The target was Large polyvalent protein-associated domain-containing protein from Roseburia, possibly a single domain of it.

Target sequence: MSNNFIDEVCDNMHGIEYKYDLLARMDQDCKYYLQHPHEKHLWAGNVEEHIEDMKKIYNSFPDEGKPEWLSMEEIETYEKEMKALTKKLTPEKENKTAVKKKLEQKGPKI

Starting antibody Fv, with VH and VL each numbered sequentially: VH: EVQLQQSGAELVRPGALVKLSCKASGFTITDQVMHWVKQRPEQGLEWIGWIDADPDVAIYDPRFRGKASITADTSSNTAYLQLSSLTSEDAAVYYCATGDLTNPFALGYWGQGTTLTVSA VL: DIQMTQSPSSLFASLGGKVTITCKASQDINDFVAWFQHKPGKGPRLLIHYADDLQPGIPSRFSGSGSGRDYSFSISNLEPEDIATYYCLQGFALYTFGGGTKLEIK

A model of the two together, with the target as the first chain:
């Protein structure tokens, strides 16, 4: 996923409504991942980038503008559970290799 | 078996309001988002929006904000599309759809469609 | 807002032949593209998602390919039941359908 696109979203270059819409989509991606862990279906293409991008977008709202349906505590819960699930599915040796491969798959992945 | 059963055809007058329904069976609507899609013969398919029934969040294509309102009733396992201030441009077939087991956003299951006719 | 330009708008082809339909996105969409078949009186049918992932139960004569902005969909060994309108859909930034391709056979 391009860092420029997420920065554009955070700066409201695609509009404030799109910022809410993308965050809602990414929240749903997390819920789905916890049931069916296929990283390529996450908007950001992997767990680490997906969570990082969600936090960036969430924190880019002023306090009064943060969505009522999502909290940082919930995002941190997703992070913990999704990372634990990824670790369980990839043995420790392969986990290190898989993390490097995921980071090399930058750019928009669905 | 996953099925989406939509409400029957509607004939309405310009300026009116209509509410279309989509009853799900074979899954619970809090488990997958529900989409709405508009189809006009010459315009093809247009995505309207989707709803997550828990925590009850809907998102829309900008062209349908102010026109469409998507809601859900978890007790009846039913999603709704409300269209306001109807004009001839709203006359179409409306579909509901949901994701498949491999990707909730892939629109794997579709209702049969509801025909909306707008006439004076 | 992402635009999807689908080509061609209509096709005539022979039984047993092959057709290819293309969709071009206005920006990179990272393989977040699906392909649908739509016949009158029925809801659309998902054939392919994530650019090239064939849905269960869909014959292997249907295929998808592409990346970035440029995506293709092909049907080989055309059969009479393939008469339909076909649509691409992007799901990267909201959802946008292509304009559709009406396939006629013979």
């Amino acid at each position: 996923m391009s860092n420029n696109f997420i920065d554009e979203v955070c700066d409201n270059m695609h509009g404030i409504e799109y910022k809410y819409d993308l965050l809602a989509r990414m929240d749903q991606d997390c819920k789905y991942y916890l049931q069916h862990p296929h990283e390529k279906h996450l908007w950001a293409g992997n767990v680490e980038e997906h969570i990082e991008d969600m936090k960036k977008i969430y924190n880019s709202f002023p306090d009064e503008g943060k969505p009522e349906w999502l909290s940082m505590e919930e995002i941190e819960t997703y992070e913990k559970e999704m990372k634990a699930l990824t670790k369980k599915l990839t043995p420790e040796k392969e986990n290190k290799t898989a993390v490097k491969k995921k980071l090399e798959q930058k750019g928009p992945k669905i | 078996e996953v099925q989406l059963q939509q409400s029957g055809a509607e004939l309405v007058r310009p300026g009116a309001l209509v509410k279309l329904s989509c009853k799900a069976s074979g899954f619970t609507i809090t488990d997958q988002v529900m989409h709405w899609v508009k189809q006009r013969p010459e315009q093809g398919l247009e995505w309207i929006g989707w709803i997550d029934a828990d925590p009850d969040v809907a998102i829309y294509d900008p062209r349908f904000r102010g026109k469409a309102s998507i809601t859900a009733d978890t007790s009846s396992n039913t999603a709704y599309l409300q269209l306001s201030s109807l004009t001839s441009e709203d006359a179409a077939v409306y579909y509901c759809a949901t994701g498949d087991l491999t990707n909730p956003f892939a629109l794997g299951y579709w209702g049969q469609g509801t025909t909306l006719t707008v006439s004076a | 807002d992402i635009q999807m330009t689908q080509s061609p708008s209509s096709l005539f082809a022979s039984l047993g032949g092959k057709v290819t339909i293309t969709c071009k996105a206005s920006q990179d969409i990272n393989d977040f593209v699906a392909w649908f078949q739509h016949k009158p009186g029925k809801g659309p049918r998902l054939l392919i998602h994530y650019a090239d992932d064939l849905q269960p139960g869909i014959p292997s004569r249907f295929s998808g390919s592409g990346s970035g902005r440029d995506y293709s969909f092909s049907i080989s060994n055309l059969e009479p039941e393939d008469i339909a309108t076909y649509y691409c859909l992007q799901g990267f930034a909201l959802y946008t359908f292509g304009g559709g391709t009406k396939l006629e056979i013979k």

All the structures and changes in binding described here were predicted by computation, not measured.

The first mutant was VL Y50L, which replaced a CDR-L2 tyrosine that rested against the target's K40. The predicted outcome for engagement of the target was a large loss. No reliable bound structure emerged, so there were no new contacts to inspect. A flat ring may support the long lysine side chain better than a branched leucine does.

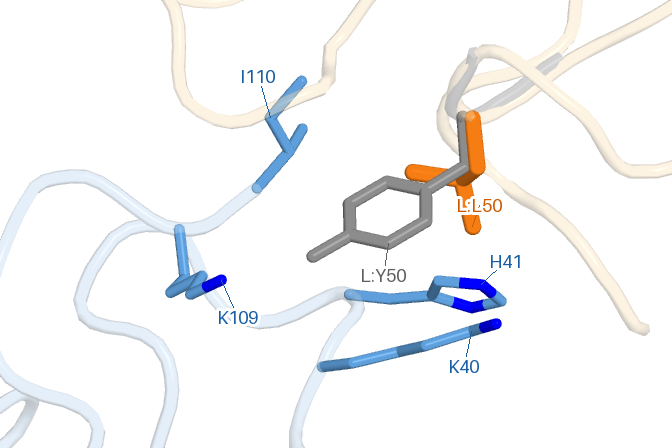
VL Y50L overlaid on the earlier pose, with the old side chain in gray, the new one in orange and target residues, including K40 and H41, in blue. Here and below, any dashes link polar atoms that lie close in one sampled model; some don't hold up in repeat predictions, and the text doesn't count them.

VL F32Y added a hydroxyl to a CDR-L1 phenylalanine that touched target W43 and I110. Predicted affinity was severely compromised. The antibody could not be placed with confidence, perhaps because there was too little room beyond the tip of the ring.

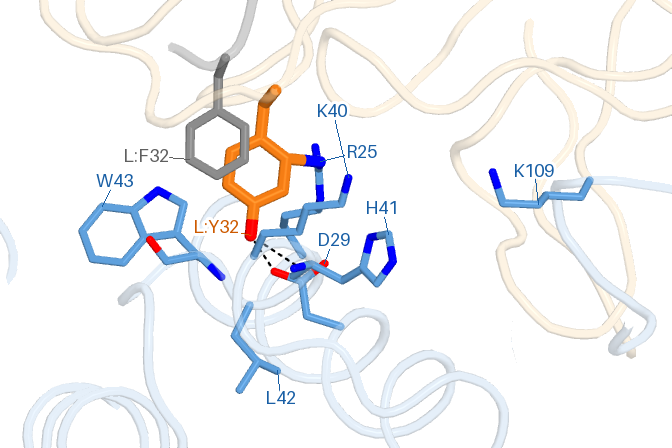
VL F32Y among target residues including R25, H41 and W43.

VL Y50H exchanged the tyrosine beside target K40 for a smaller ring. It was a gain for predicted binding. The histidine still lay against K40 and also hydrogen-bonded to its backbone, although VL F92 lost contact with target M1. Keeping a ring while adding a well-placed polar atom probably explained the benefit. This mutant became the working design.

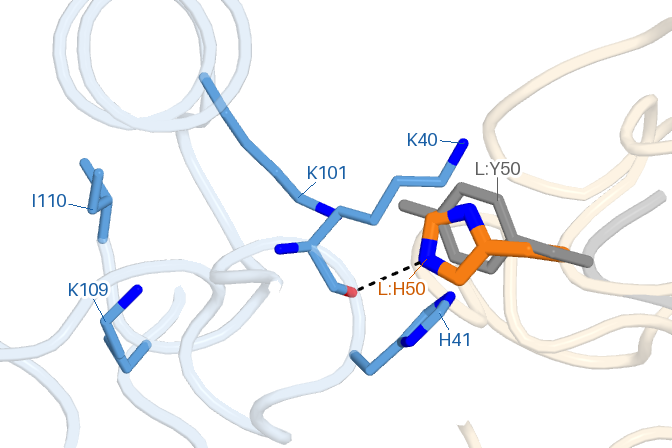
VL Y50H with nearby target residues, including K40 and H41.

Next came VL L94Y in CDR-L3, where the leucine sat against target Y18 and D21. The computed outcome for target engagement was a heavy loss. There was no trustworthy pose whose contacts could explain it, and the leucine stayed.

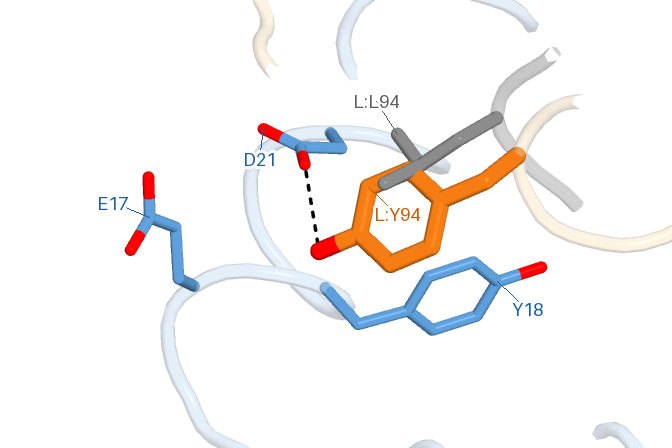
VL L94Y beside target E17, Y18 and D21.

VH V33E/N103E was combined with VL H50Y, a return to the original tyrosine. VH V33 in CDR-H1 had touched target Q28, VH N103 in CDR-H3 had touched target H41, and VL H50 had held target K40. Modelled affinity fell sharply, and no convincing complex formed. Giving up the histidine's hydrogen bond probably hurt, and burying new acids can be costly, but the three effects could not be separated.

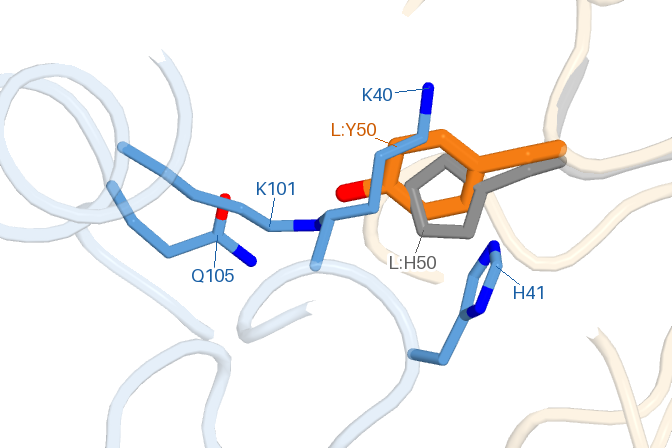
VL H50Y overlaid on the earlier pose near target K40 and H41.

Another mutant joined VH W50E/P104Y to VL H49T. The CDR-H2 tryptophan had covered target A24 and R25, the CDR-H3 proline had met target Y32, and the framework histidine had only grazed target H41. The set was a major loss for predicted binding.

VH E50 hydrogen-bonded to target Q28, which VH D52 now touched too. VH Y104 lay against target D29 and Y32 and hydrogen-bonded to D29, while VL T49 made no lasting contact. The new polar bonds may not have repaid the loss of the tryptophan's broad surface, though no substitution was tested alone.

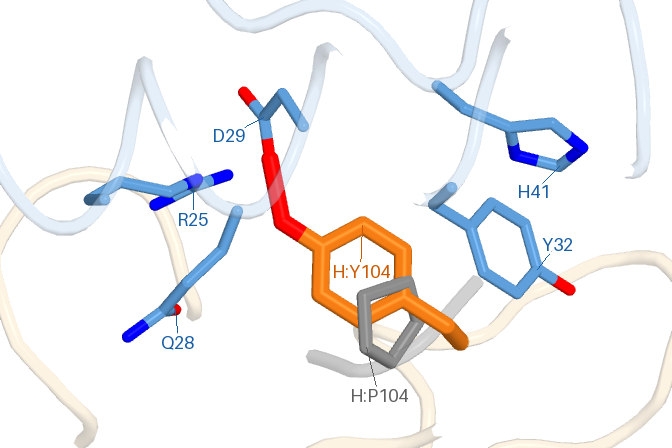
VH P104Y among target residues including D29 and Y32.

VH F105Y altered a CDR-H3 phenylalanine that leaned on target R25. The outcome for engagement was a predicted loss. The tyrosine kept the R25 contact and reached target D29, forming a hydrogen bond there. A hydroxyl and a carboxylate must both shed water to pair, and that cost may have exceeded the return.

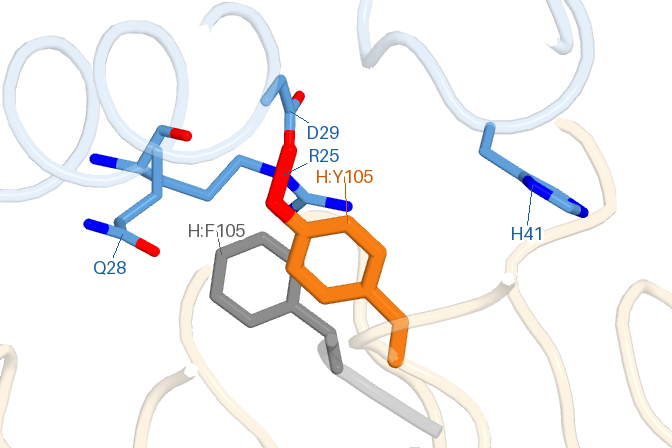
VH F105Y with target R25, Q28, D29 and H41.

VH I59L was then paired with VL F92D/L94E. The CDR-H2 isoleucine had touched target D21. In CDR-L3, F92 had nestled against target F5 and W43, with a backbone hydrogen bond to W43, and L94 had met target Y18 and D21. Expected affinity was badly compromised, with no dependable bound pose. Plausibly the mutant suffered from losing an aromatic contact and from bringing negative charge near target D21, but the blame could not be assigned.

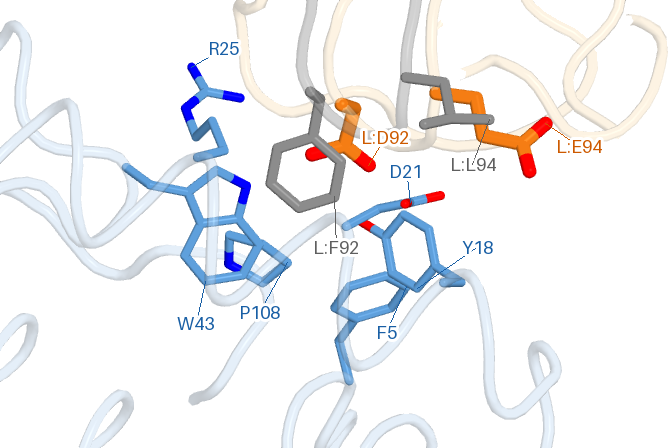
VL F92D/L94E overlaid on the earlier pose near target F5, Y18, D21 and W43.

VH V57K replaced a CDR-H2 valine that touched target W69. It was a gain for modelled binding. The lysine kept that contact and extended to target A24, while VL H50 picked up a contact with target H41. Lysine's long hydrocarbon stem can pack much as a hydrophobic residue does, and its charge may have suited this acidic stretch of the target. The substitution joined VL Y50H in the working design.

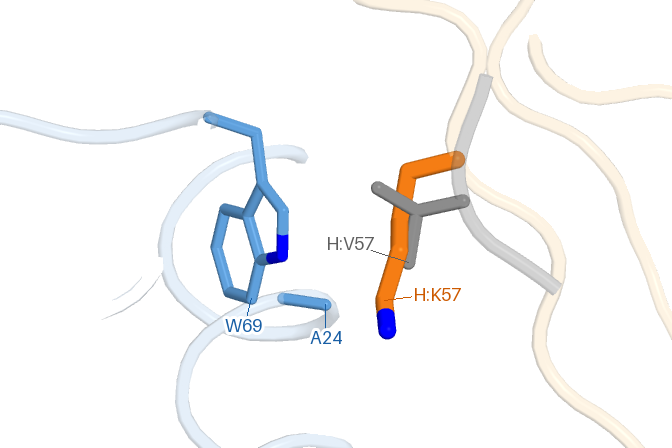
VH V57K beside target A24 and W69.

On this background VL L94Y was tried again, with the leucine now touching only target D21. The predicted outcome for engagement was an improvement. The tyrosine lay against target Y18 and D21 and hydrogen-bonded to D21, and VL D28 gained a contact with target M1. The wider packing and the hydroxyl's bond probably helped, and the substitution was carried forward.

Only VH V57K distinguished this mutant from the earlier L94Y mutant. The contacts did not explain the reversal, but it suggested that a substitution's value can depend on the rest of the design.

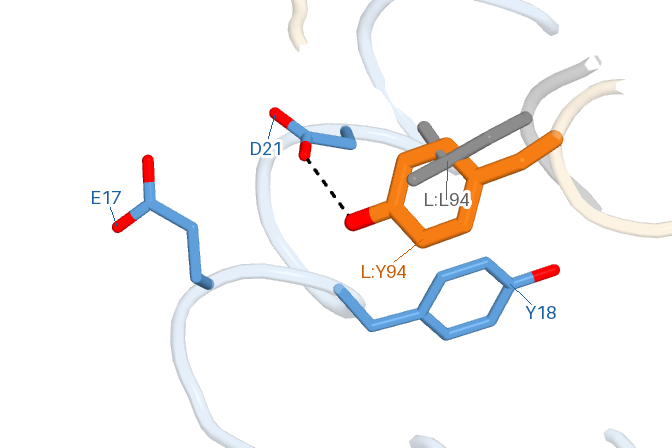
VL L94Y with target E17, Y18 and D21.

VH D52S/P55S came together with VL F32L. In CDR-H2, D52 had formed a salt bridge with target K31 while sitting near the like-charged D27, and P55 had touched target W69. VL F32 had rested on target W43. Computed affinity was essentially unaltered, and the working design stayed as it was.

VH S52 hydrogen-bonded to target Q28, but VH S55 only brushed target K31, and VL L32 scarcely reached target R25 and W43. VH D54 traded its backbone hydrogen bond to target K31 for a salt bridge, and VL D52 gained one with target K40. Better electrostatics may have offset thinner packing.

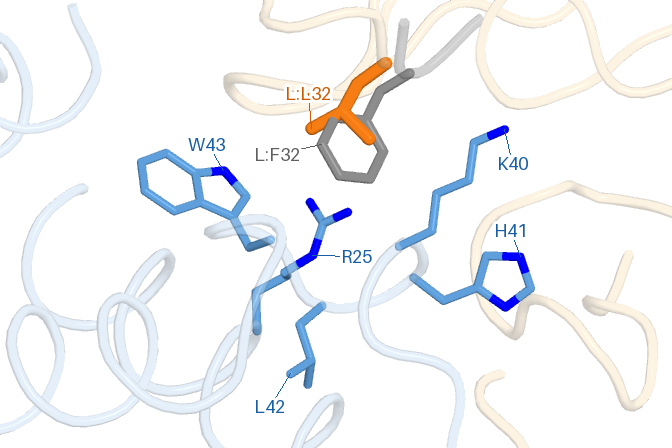
VL F32L among target residues including R25 and W43.

VL H50Q/F92I/Y94F changed the histidine bonded to target K40, the phenylalanine against target F5 and W43, and the tyrosine bonded to target D21. It was a large loss for predicted binding. VL Q50 hardly reached K40. VL I92 kept both the packing and the backbone bond with W43 but touched target M1 instead of F5, and VL F94 lay against target Y18 and D21 without a hydrogen bond. Losing the side-chain bonds along with an aromatic contact was a likely cause, though each one's share was unknown.

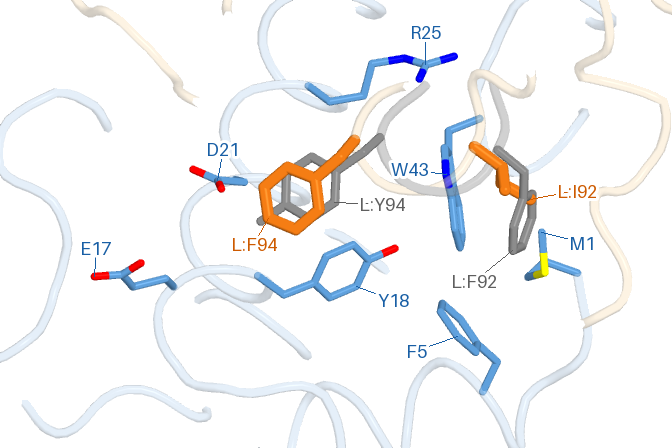
VL F92I/Y94F with target residues including M1, F5, Y18, D21 and W43.

VL F32Q put an amide in place of the ring that rested on target W43. The modelled outcome for engagement was no real change. The glutamine hydrogen-bonded to target R25 and to the backbone of W43, the pose shifted, and VL D28 lost touch with target M1. Polar bonds apparently stood in for the ring's packing without surpassing it, and the phenylalanine was retained.

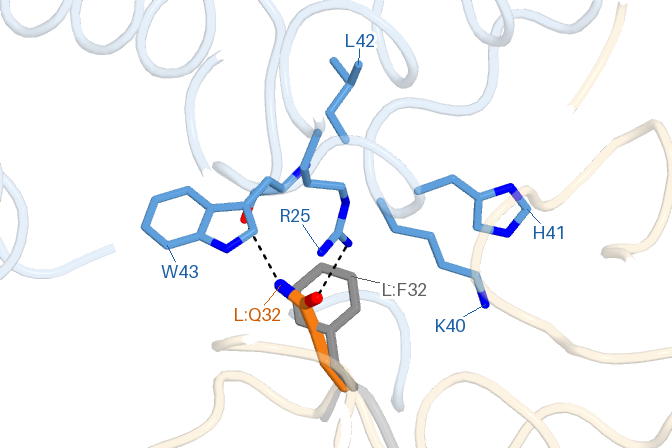
VL F32Q near target residues including R25 and W43.

VH P55K/L101F/T102S spanned CDR-H2 and CDR-H3. The proline had touched target W69, and both L101 and T102 had lain against target H36, making backbone hydrogen bonds to target H36 and H41 respectively. Predicted affinity was improved, and all three substitutions entered the working design.

VH K55 ran along target D27 and W69, formed salt bridges with target D27 and E74, and hydrogen-bonded to the W69 backbone, despite lying near the target's positive K31. VH F101 had no steady contact, and VH S102 kept only the bond to H41. VH D54 swapped its backbone bond to K31 for a salt bridge, and VL D28 let go of target M1. The lysine's fit among acidic residues offered a plausible explanation, but no mutant isolated it.

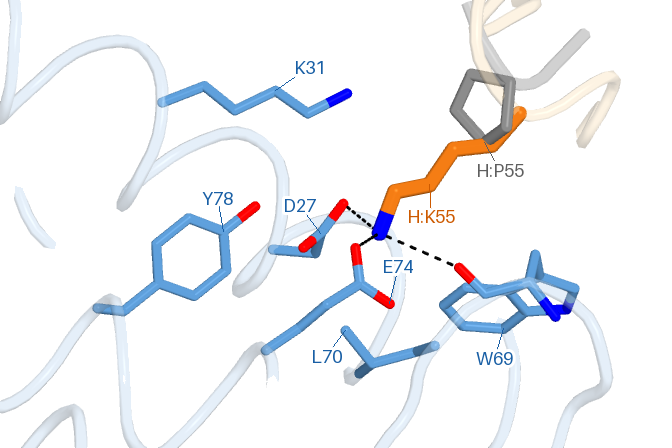
VH P55K among target residues including D27, K31, W69 and E74.

VH F105L shrank a CDR-H3 phenylalanine that by now made no persistent contact with the target. It was predicted to be binding-neutral. The leucine made none either, which probably explained the indifference, and it was not adopted.

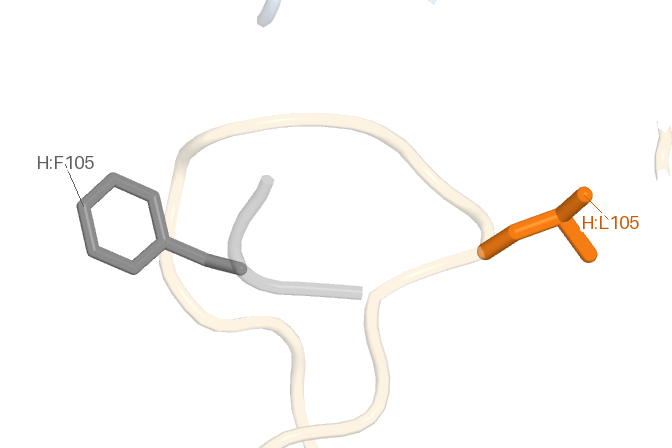
VH F105L with the old binder overlaid on the new pose and no target residue close enough to draw.

The best design overall carried VH P55K/V57K/L101F/T102S and VL Y50H/L94Y. Its interface was modelled with confidence, and its predicted binding was far better than that of the starting design.

Final sequence: VH: EVQLQQSGAELVRPGALVKLSCKASGFTITDQVMHWVKQRPEQGLEWIGWIDADKDKAIYDPRFRGKASITADTSSNTAYLQLSSLTSEDAAVYYCATGDFSNPFALGYWGQGTTLTVSA VL: DIQMTQSPSSLFASLGGKVTITCKASQDINDFVAWFQHKPGKGPRLLIHHADDLQPGIPSRFSGSGSGRDYSFSISNLEPEDIATYYCLQGFAYYTFGGGTKLEIK

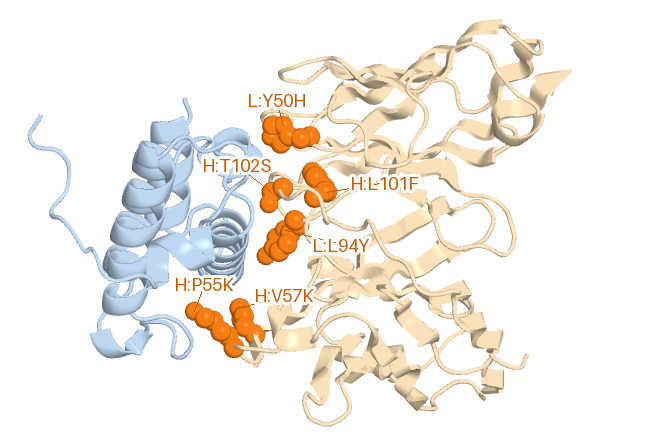
The final complex, with the target in pale blue, the binder in pale orange and the side chains that differ from the start as orange spheres.

For this target, the predictions favored side chains that packed and made a polar bond at once. In VL, that meant histidine at 50 against target K40 and tyrosine at 94 against target Y18 and D21, the latter only once VH K57 was present. In VH, it meant lysines at 55 and 57 lying along target W69, with K55 reaching target D27 and E74 and K57 pairing with target D21 in the final model. The best design also kept large aromatics at VH 50, over target A24, R25 and Q28, and at VL 92, against target F5 and W43. Salt bridges ran from VH D52 and D54 to target K31, from VH R65 to target D21 and from VL D53 to target K40.

VL 32 tolerated glutamine or, alongside other substitutions, leucine, and VH 105 tolerated leucine, but the predictions disfavored tyrosine at both. They also went against leucine at VL 50 and against combinations that put acids in place of hydrophobic contacts at VH 33, VH 50, VL 92 or VL 94. An extra hydrogen bond did not by itself ensure better predicted binding, and the single substitutions that helped all preserved the packing already there.